# Tuning a minibinder against a Xanthomonadales lipoprotein

The target is an ABC-type transport auxiliary lipoprotein component domain-containing protein from a Xanthomonadales bacterium, possibly just one domain of it: MLRQAPLLLALCLSGGSALACQPVGPLRYVLSHIPSEIGGQDTIRRVEVGAEGCLWVHYPAWDRRAGDWSMQLSGGELAELEQRVQRVSTRHFDTAQLQQGKRQIDAQLQRAPDSRPALSWVAGASRHELQLAPASEQARTLSWTALQHDAQRYEELPELAALWSAVEALMQLSEDARLQPLDRQGGQP

The starting design is a helical minibinder of 63 residues: MTEAEKKREKAIRKELNKFQKYLAKNGSVSPQIKDFVRQMLDVAEEDGLDPELIQQQREFLAN

Modelled complex:
């Protein structure tokens, strides 16, 4: 009567492939981290989130994790991600206008410096491109180079910090230890 | 060297070749391209790959 836990353990053993999810249905978000404009197509890390919260990551061939991996987001994780995205989506994000604002602030800093240096060049600059609801009529693409640095430097442009908050969350999820390689032919470790 | 490391080395060498061709054609590269190449070299170094190749490429990035 006591010590009949082996039945529950047997169910756990059968669920190895069930840990990875399949990215089905319309995508909510697609993040591309583009490290260089001259790299081949498979130099880009791509993070996709499906309608039901399946997160899919493509790691490029030079990465130790190269290939496709997935995990299921919890309802709470998906809700938190949506809150960060809504902070971006409720703002007018106009790339050309924001780039002009960045140039104006830099020019002001050259004339009247504050605690920020008059010029700054960012080692490690890459581009992040976030697509919101890419298959819908409300599809938006938001893109910025050196987003983390610029969100910090240009606090006058709160659109950058809002975008970075959403992008950072997706990048952190793409590093999550729960990610599993997609099972193509029973190659589960 | 594992098969995964060999495949990764092949991918890194391919991208380094693109970098060298781009540099030869254009005479310079942007800081973003330099950072990308540096990241790949860091991975290659951690894998214990060809230290002569890594050093040569790091010298290009310094110039």
């Amino acid at each position: 009567m006591l010590r009949q836990a082996p039945l529950l353990l047997a169910l756990c053993l059968s669920g190895g492939s069930a840990l990875a999810c399949q990215p089905v249905g319309p995508l909510r978000y697609v993040l591309s981290h583009i490290p260089s404009e001259i790299g081949g197509q498979d130099t880009i890390r791509r993070v996709e989130v499906g309608a039901e919260g399946c997160l899919w990551v493509h790691y490029p061939a030079w990465d130790r994790r190269a290939g496709d991996w997935s995990m299921q987001l919890s309802g709470g994780e998906l809700a938190e991600l949506e809150q960060r995205v809504q902070r971006v989506s409720t703002r007018h994000f106009d790339t050309a206008q924001l780039q002009q604002g960045k140039r104006q602030i830099d020019a002001q800093l050259q004339r009247a410096p504050d605690s920020r240096p008059a010029l700054s060049w960012v080692a490690g600059a890459s581009r992040h491109e976030l697509q919101l609801a890419p298959a819908s009529e409300q599809a938006r693409t938001l893109s910025w180079t050196a987003l983390q640095h610029d969100a910090q430097r240009y606090e006058e442009l709160p659109e950058l910090a809002a975008l970075w908050s959403a992008v950072e969350a997706l990048m952190q999820l793409s590093e999550d230890a729960r990610l599993q390689p997609l099972d193509r032919q029973g190659g589960q470790p | 060297m594992t098969e995964a490391e060999k495949k990764r080395e092949k991918a890194i060498r391919k991208e380094l070749n693109k970098f060298q061709k781009y540099l030869a054609k254009n005479g310079s590269v942007s800081p973003q391209i330099k950072d990308f190449v540096r990241q790949m070299l860091d991975v290659a170094e951690e894998d214990g790959l060809d230290p002569e190749l890594i050093q040569q490429q790091r010298e290009f990035l310094a110039n």

The site consists mostly of target loops, spanning P35 to T43, A61 to R64 and W121 to S126, and the binder faces it with its first two helices. All structures and binding outcomes here come from computation, not experiment. Each mutant is made from the best design so far, the incumbent, and its changes carry forward only if it replaces that design.

## A11→R, I12→Q and K18→G

What follows from making these three changes together in helix 1? They are predicted to be severely deleterious. In the incumbent, binder A11 rests against target A61 and W62, binder I12 also meets W62, and binder K18 grazes the target's I38 to G40 stretch. The mutant cannot be placed reliably on the target. Crowding, lost hydrophobic contact or a helix loosened by glycine could each contribute.

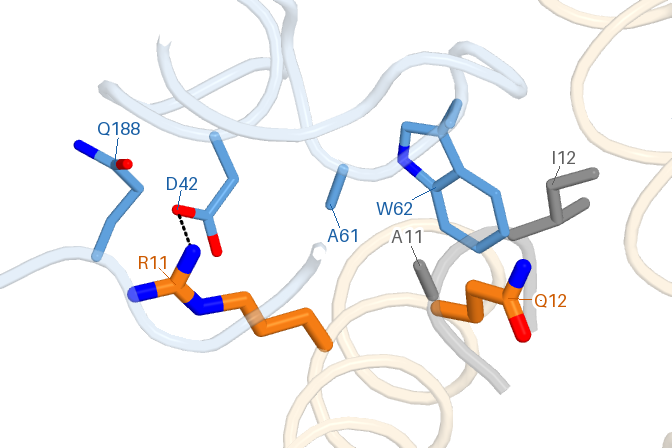
A11→R and I12→Q near target D42, A61 and W62, with old side chains gray, new ones orange and target residues blue. Dashes in these pictures mark polar contacts in a single prediction; the text goes by what most predictions agree on, which may be fewer bonds.

## I12→W

How does the binder fare with tryptophan at position 12? The modelled interface deteriorates drastically. Binder I12 lies against target W62, and with the larger side chain no convincing bound arrangement emerges. Tryptophan is also hydrophobic, so the likely problem is fitting a broad, rigid ring into an isoleucine's space.

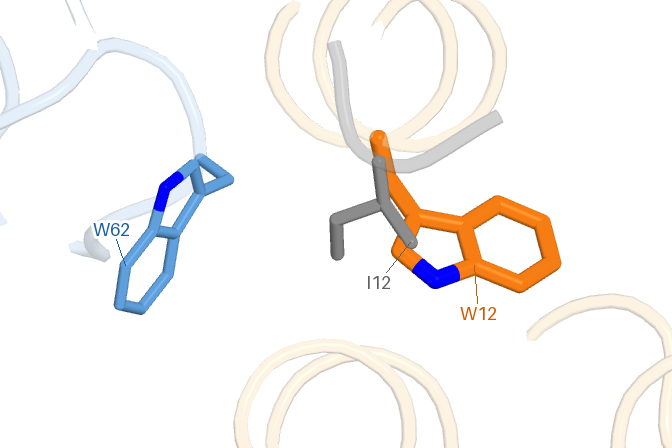
I12→W beside target W62.

## I12→L, I33→E and D47→P

What is the combined effect of these changes across both helices? Predicted binding is reduced. Binder L12 keeps the contact with target W62, binder E33 stays against target I38 and adds a hydrogen bond to target S36, and binder F19 now reaches I38. However, the salt bridge from binder position 47 to target R64 disappears. That loss, or proline's strain on a helix, may outweigh the gains, but the three changes are not separated.

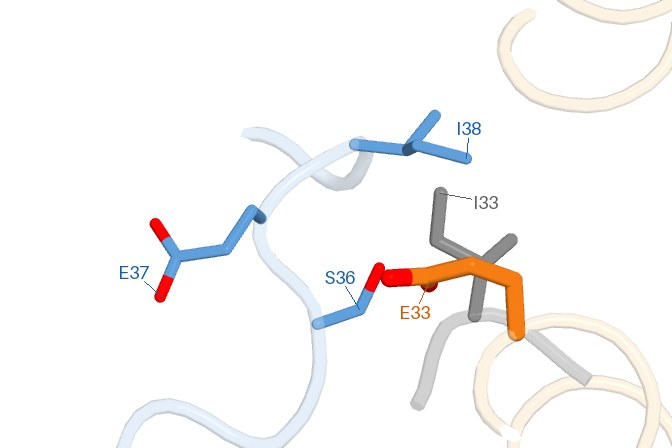
I33→E with target S36, E37 and I38.

## K18→E

What does reversing the charge at position 18 do? It is predicted to be damaging. Binder K18 only skims target I38, G39 and G40, and glutamate skims I38 alone, while binder F19 gains contact with I38. Such faint contacts explain little. The target loop carries the acidic E37 and D42, so it may disfavor another negative charge nearby.

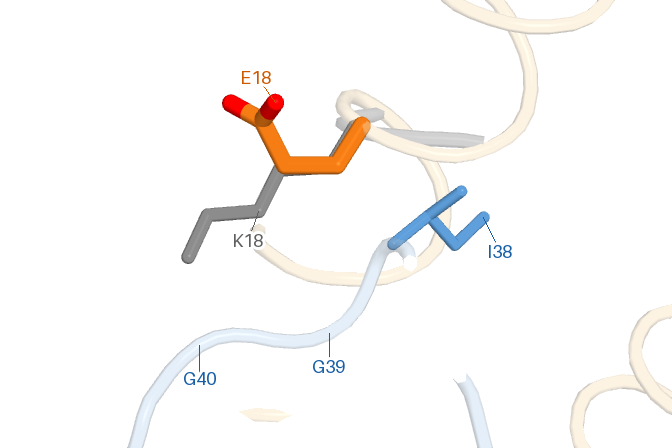
K18→E alongside target I38, G39 and G40.

## K18→R

And if position 18 becomes arginine? The change is predicted to be neutral, so the starting design remains the incumbent. Binder R18 brushes target G39 and G40, about as lightly as lysine does. With the glutamate result, this suggests that charge matters more here than exact shape.

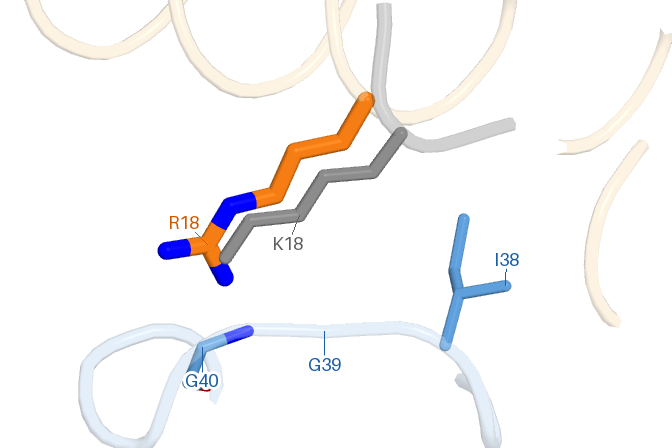
K18→R alongside target I38, G39 and G40.

## V43→Y

What happens with tyrosine at position 43 in helix 2? It is predicted to destabilize the complex severely. Binder V43 nestles against target W62 and R64, whereas the mutant finds no dependable binding position. The aromatic ring is probably too large for a space that suits a compact valine.

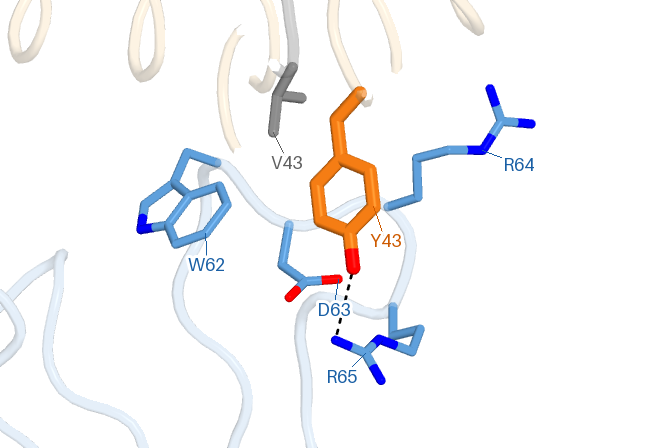
V43→Y near target W62, D63, R64 and R65.

## Q32→L, I33→K and V43→S

How do these three changes in helix 2 play out? Predicted binding is greatly reduced. In the incumbent, binder Q32 touches target A125, binder I33 meets target I38, and binder V43 meets target W62 and R64. The mutant's placement is too uncertain to read contacts from. Replacing two hydrophobic contact residues with polar ones is a plausible cause, though no single change can be blamed.

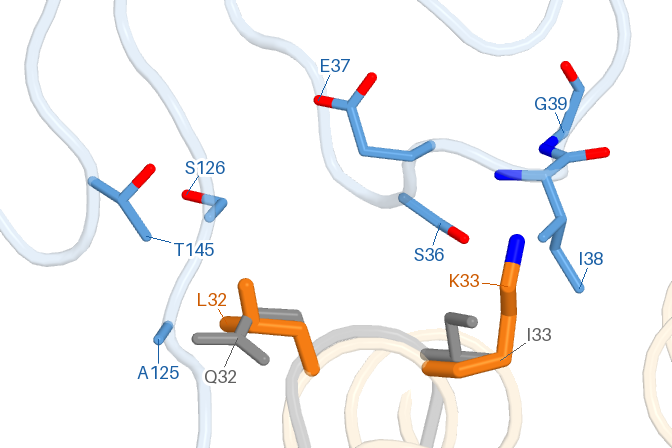
Q32→L and I33→K laid onto the earlier design's pose, with target S36 to G39, A125, S126 and T145.

## L16→F

What does phenylalanine at position 16 bring? The change is predicted to be deleterious. Neither leucine nor phenylalanine makes lasting contact with the target, so the contacts do not explain this. The ring may disturb packing among the binder's own helices.

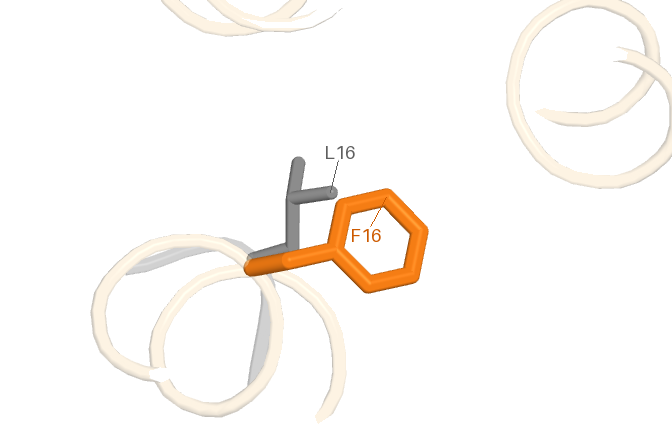
L16→F, with no target residue close enough to draw.

## F36→N

How does the complex respond to asparagine at position 36? The modelled interface deteriorates sharply. Binder F36 touches target P35, S36, T43 and W62, spanning two loops, and without it no credible docked structure is found. A short polar amide presumably cannot replace the broad hydrophobic surface that ties those loops to the binder.

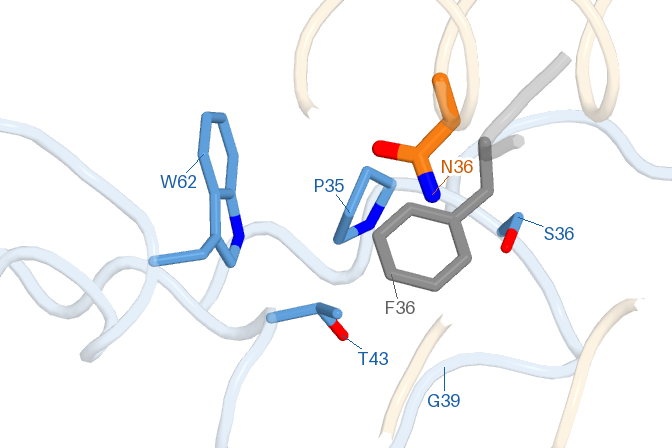
F36→N among target P35, S36, G39, T43 and W62.

## I33→T

What comes of threonine at position 33? It is predicted to be beneficial, and this mutant becomes the incumbent. Binder T33 keeps isoleucine's contact with target I38 and adds a hydrogen bond to target S36. Threonine is branched like isoleucine but offers both a methyl and a hydroxyl, which seems to suit this partly polar spot. Glutamate also bonds to S36 in an earlier, poorer triple mutant, so that bond alone does not guarantee a gain.

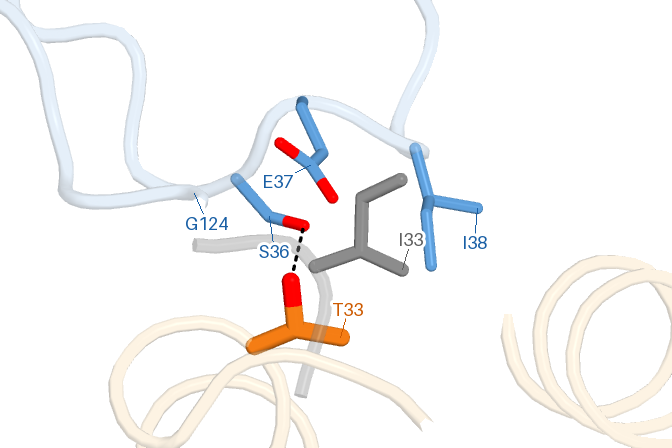
I33→T with target S36, E37, I38 and G124.

## Q32→M

With T33 in place, what does methionine do next door? The modelled interface improves, making this the new incumbent. Binder Q32 touches only target A125, whereas M32 also reaches target P35, S36, E37 and S126. Its flexible, nonpolar side chain appears to settle between the two loops more fully than the amide does.

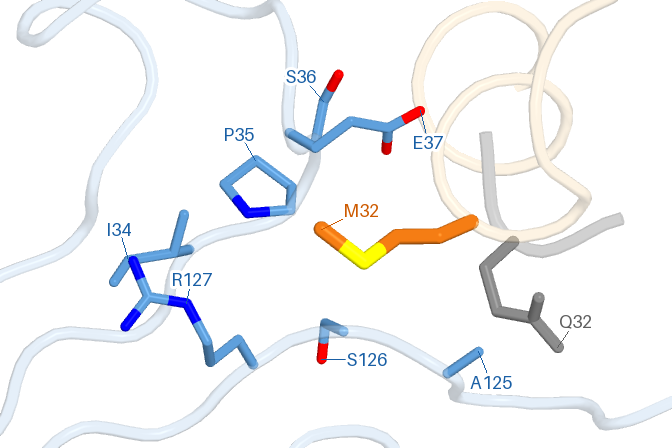
Q32→M between target I34 to E37 and A125 to R127.

## M32→R

How does arginine compare at the same position? It is predicted to be highly damaging, so M32 stays. Binder R32 retains only target A125, losing P35, S36, E37 and S126. Length and flexibility are evidently not enough, and a bulky charged tip is probably hard to bury between these loops.

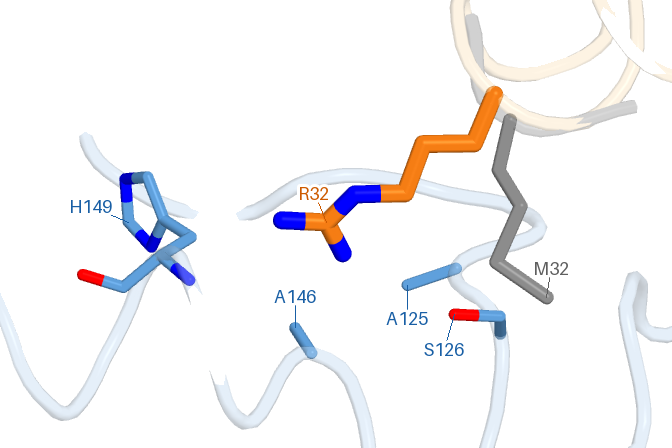
M32→R near target A125, S126, A146 and H149, with the old binder laid onto the new pose.

## A11→Q

What is the effect of glutamine at position 11? Predicted binding is essentially unchanged, and the incumbent keeps A11. Binder Q11 preserves the contacts with target A61 and W62 and hydrogen-bonds to the backbone of both and of target D42. Elsewhere contacts shuffle, with binder V43 losing target W62 and binder R8 gaining target A61. The new bonds may merely repay the cost of taking polar groups out of water.

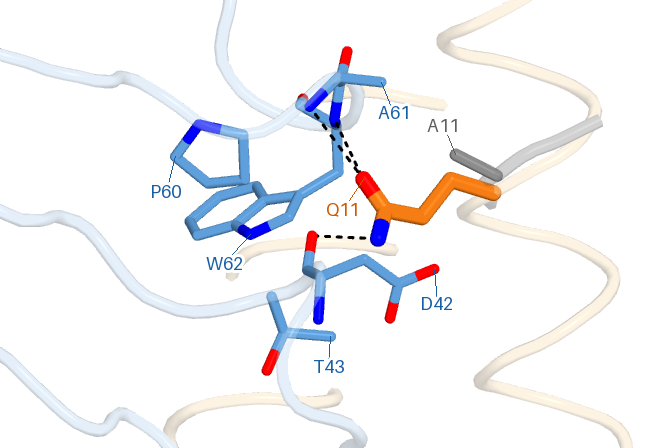
A11→Q with target D42, T43, P60, A61 and W62.

## A11→E

And glutamate at position 11? This change is predicted to destabilize the complex. Binder E11 keeps target A61 but loses target W62, and puts its negative charge near target D42. Since the similarly sized glutamine is tolerated, charge is the likelier culprit, along with the lack of an amide to donate hydrogen bonds.

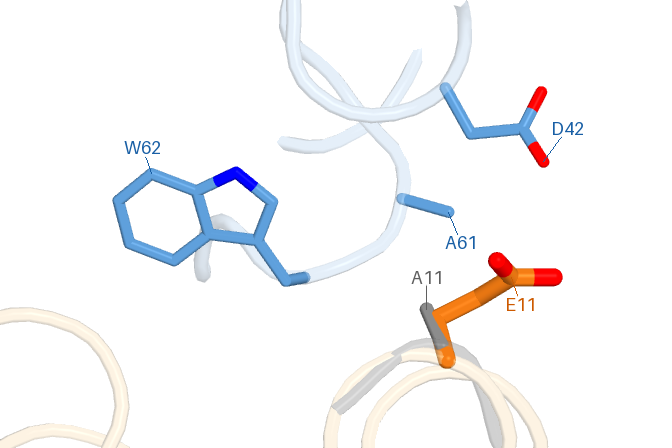
A11→E near target D42, A61 and W62.

## Y22→H, M40→L and D42→S

What results from these three changes to the binder? Together they are predicted to be advantageous, and all pass into the new incumbent. Binder H22 still meets target I38, binder L40 still meets target W62, and binder position 42 makes no sustained target contact before or after. Binder K18 gains a salt bridge to the target's D42, while binder M32 trades target E37 and A125 for I34. A slight reseating of the binder may be responsible, but no one change can take the credit.

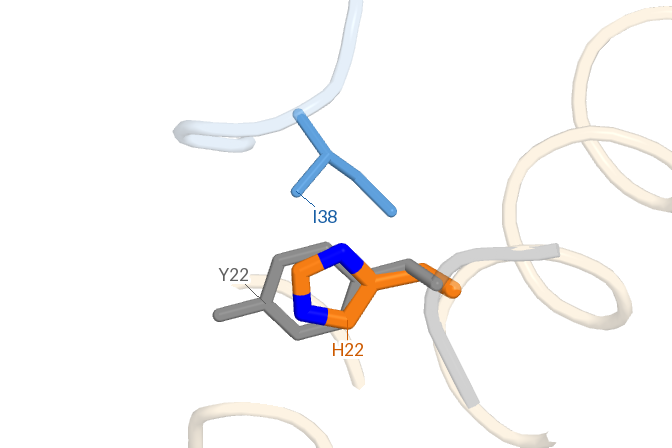
Y22→H beside target I38.

## E15→I

How does isoleucine fare at position 15? It is predicted to be tolerated, with no clear gain, so E15 stays. Binder E15 touches target T43 and sits close to the like-charged target D42. Isoleucine removes that charge, keeps T43 and adds target W62, which binder Q39 now also touches. These shifts look favorable, and the contacts leave the flat result unexplained.

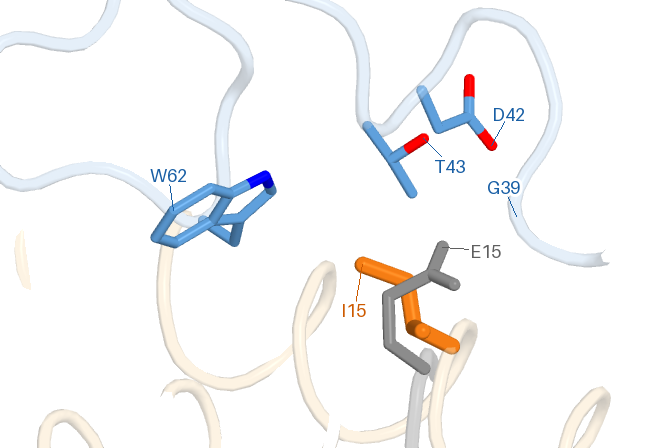
E15→I with target G39, D42, T43 and W62.

## E59→D

What does a shorter acid at position 59 do? The change is predicted to be neutral and is not kept. This binder residue lies in helix 3 and has no persistent target contact in either form, so a swap that preserves its charge would be expected to matter little.

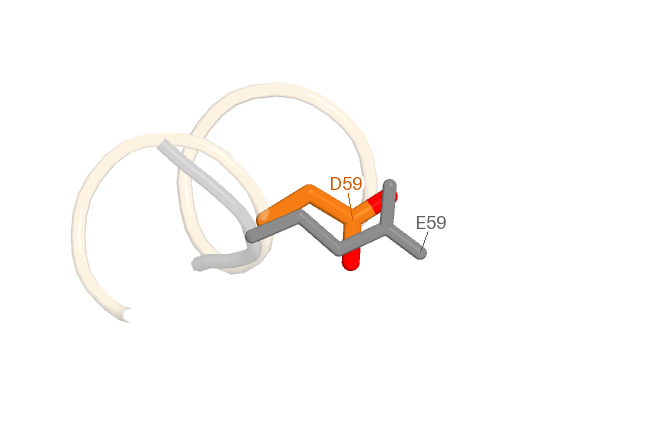
E59→D, with no target residue close enough to draw.

## The resulting design

The best design carries Y22→H, Q32→M, I33→T, M40→L and D42→S. Its predicted binding is greatly improved over the start, and its interface is modelled with confidence.

Its sequence is: MTEAEKKREKAIRKELNKFQKHLAKNGSVSPMTKDFVRQLLSVAEEDGLDPELIQQQREFLAN

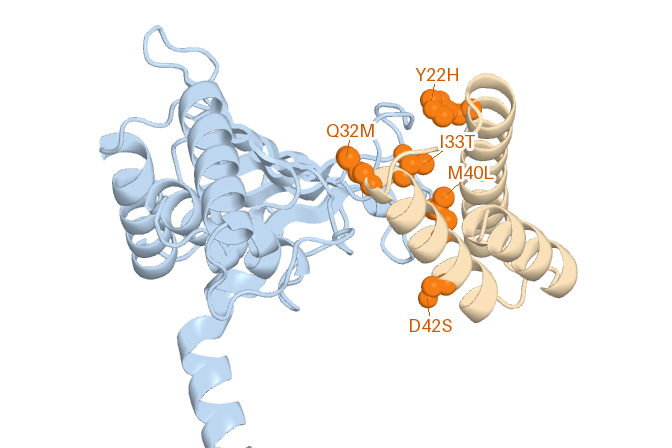
The whole final complex, with the target pale blue, the binder pale orange and side chains that differ from the start as orange spheres.

## What this target wants from a binder

The predictions favor a closely fitted, largely hydrophobic surface around target W62. Binder F36 appears central, linking that residue to target P35, S36 and T43, with support from binder A11, I12 and L40. Position 36 favors a large nonpolar ring, while positions 12 and 43 favor modest aliphatic side chains.

Early in helix 2, the models prefer a flexible nonpolar residue at binder position 32, where methionine meets target I34, P35, S36 and S126. Position 33 suits a small hydroxyl-bearing residue, with threonine touching target I38 and, in the final model, hydrogen-bonding to target S36 and E37. Nearby, binder H22 also meets I38, and binder P31 rests on target W121.

Complementary charges line the edges. Binder K14 and K18 pair with target D42, and binder E46 and D47 pair with target R64, although only position 18 among these is varied alone, and either lysine or arginine serves there.

The predictions argue against glutamate at binder positions 11 and 18, arginine at 32, asparagine at 36, and bulky aromatics at 12, 16 and 43. They also caution against judging by added contacts alone, since those made by Q11 and I15 bring no clear gain in predicted binding.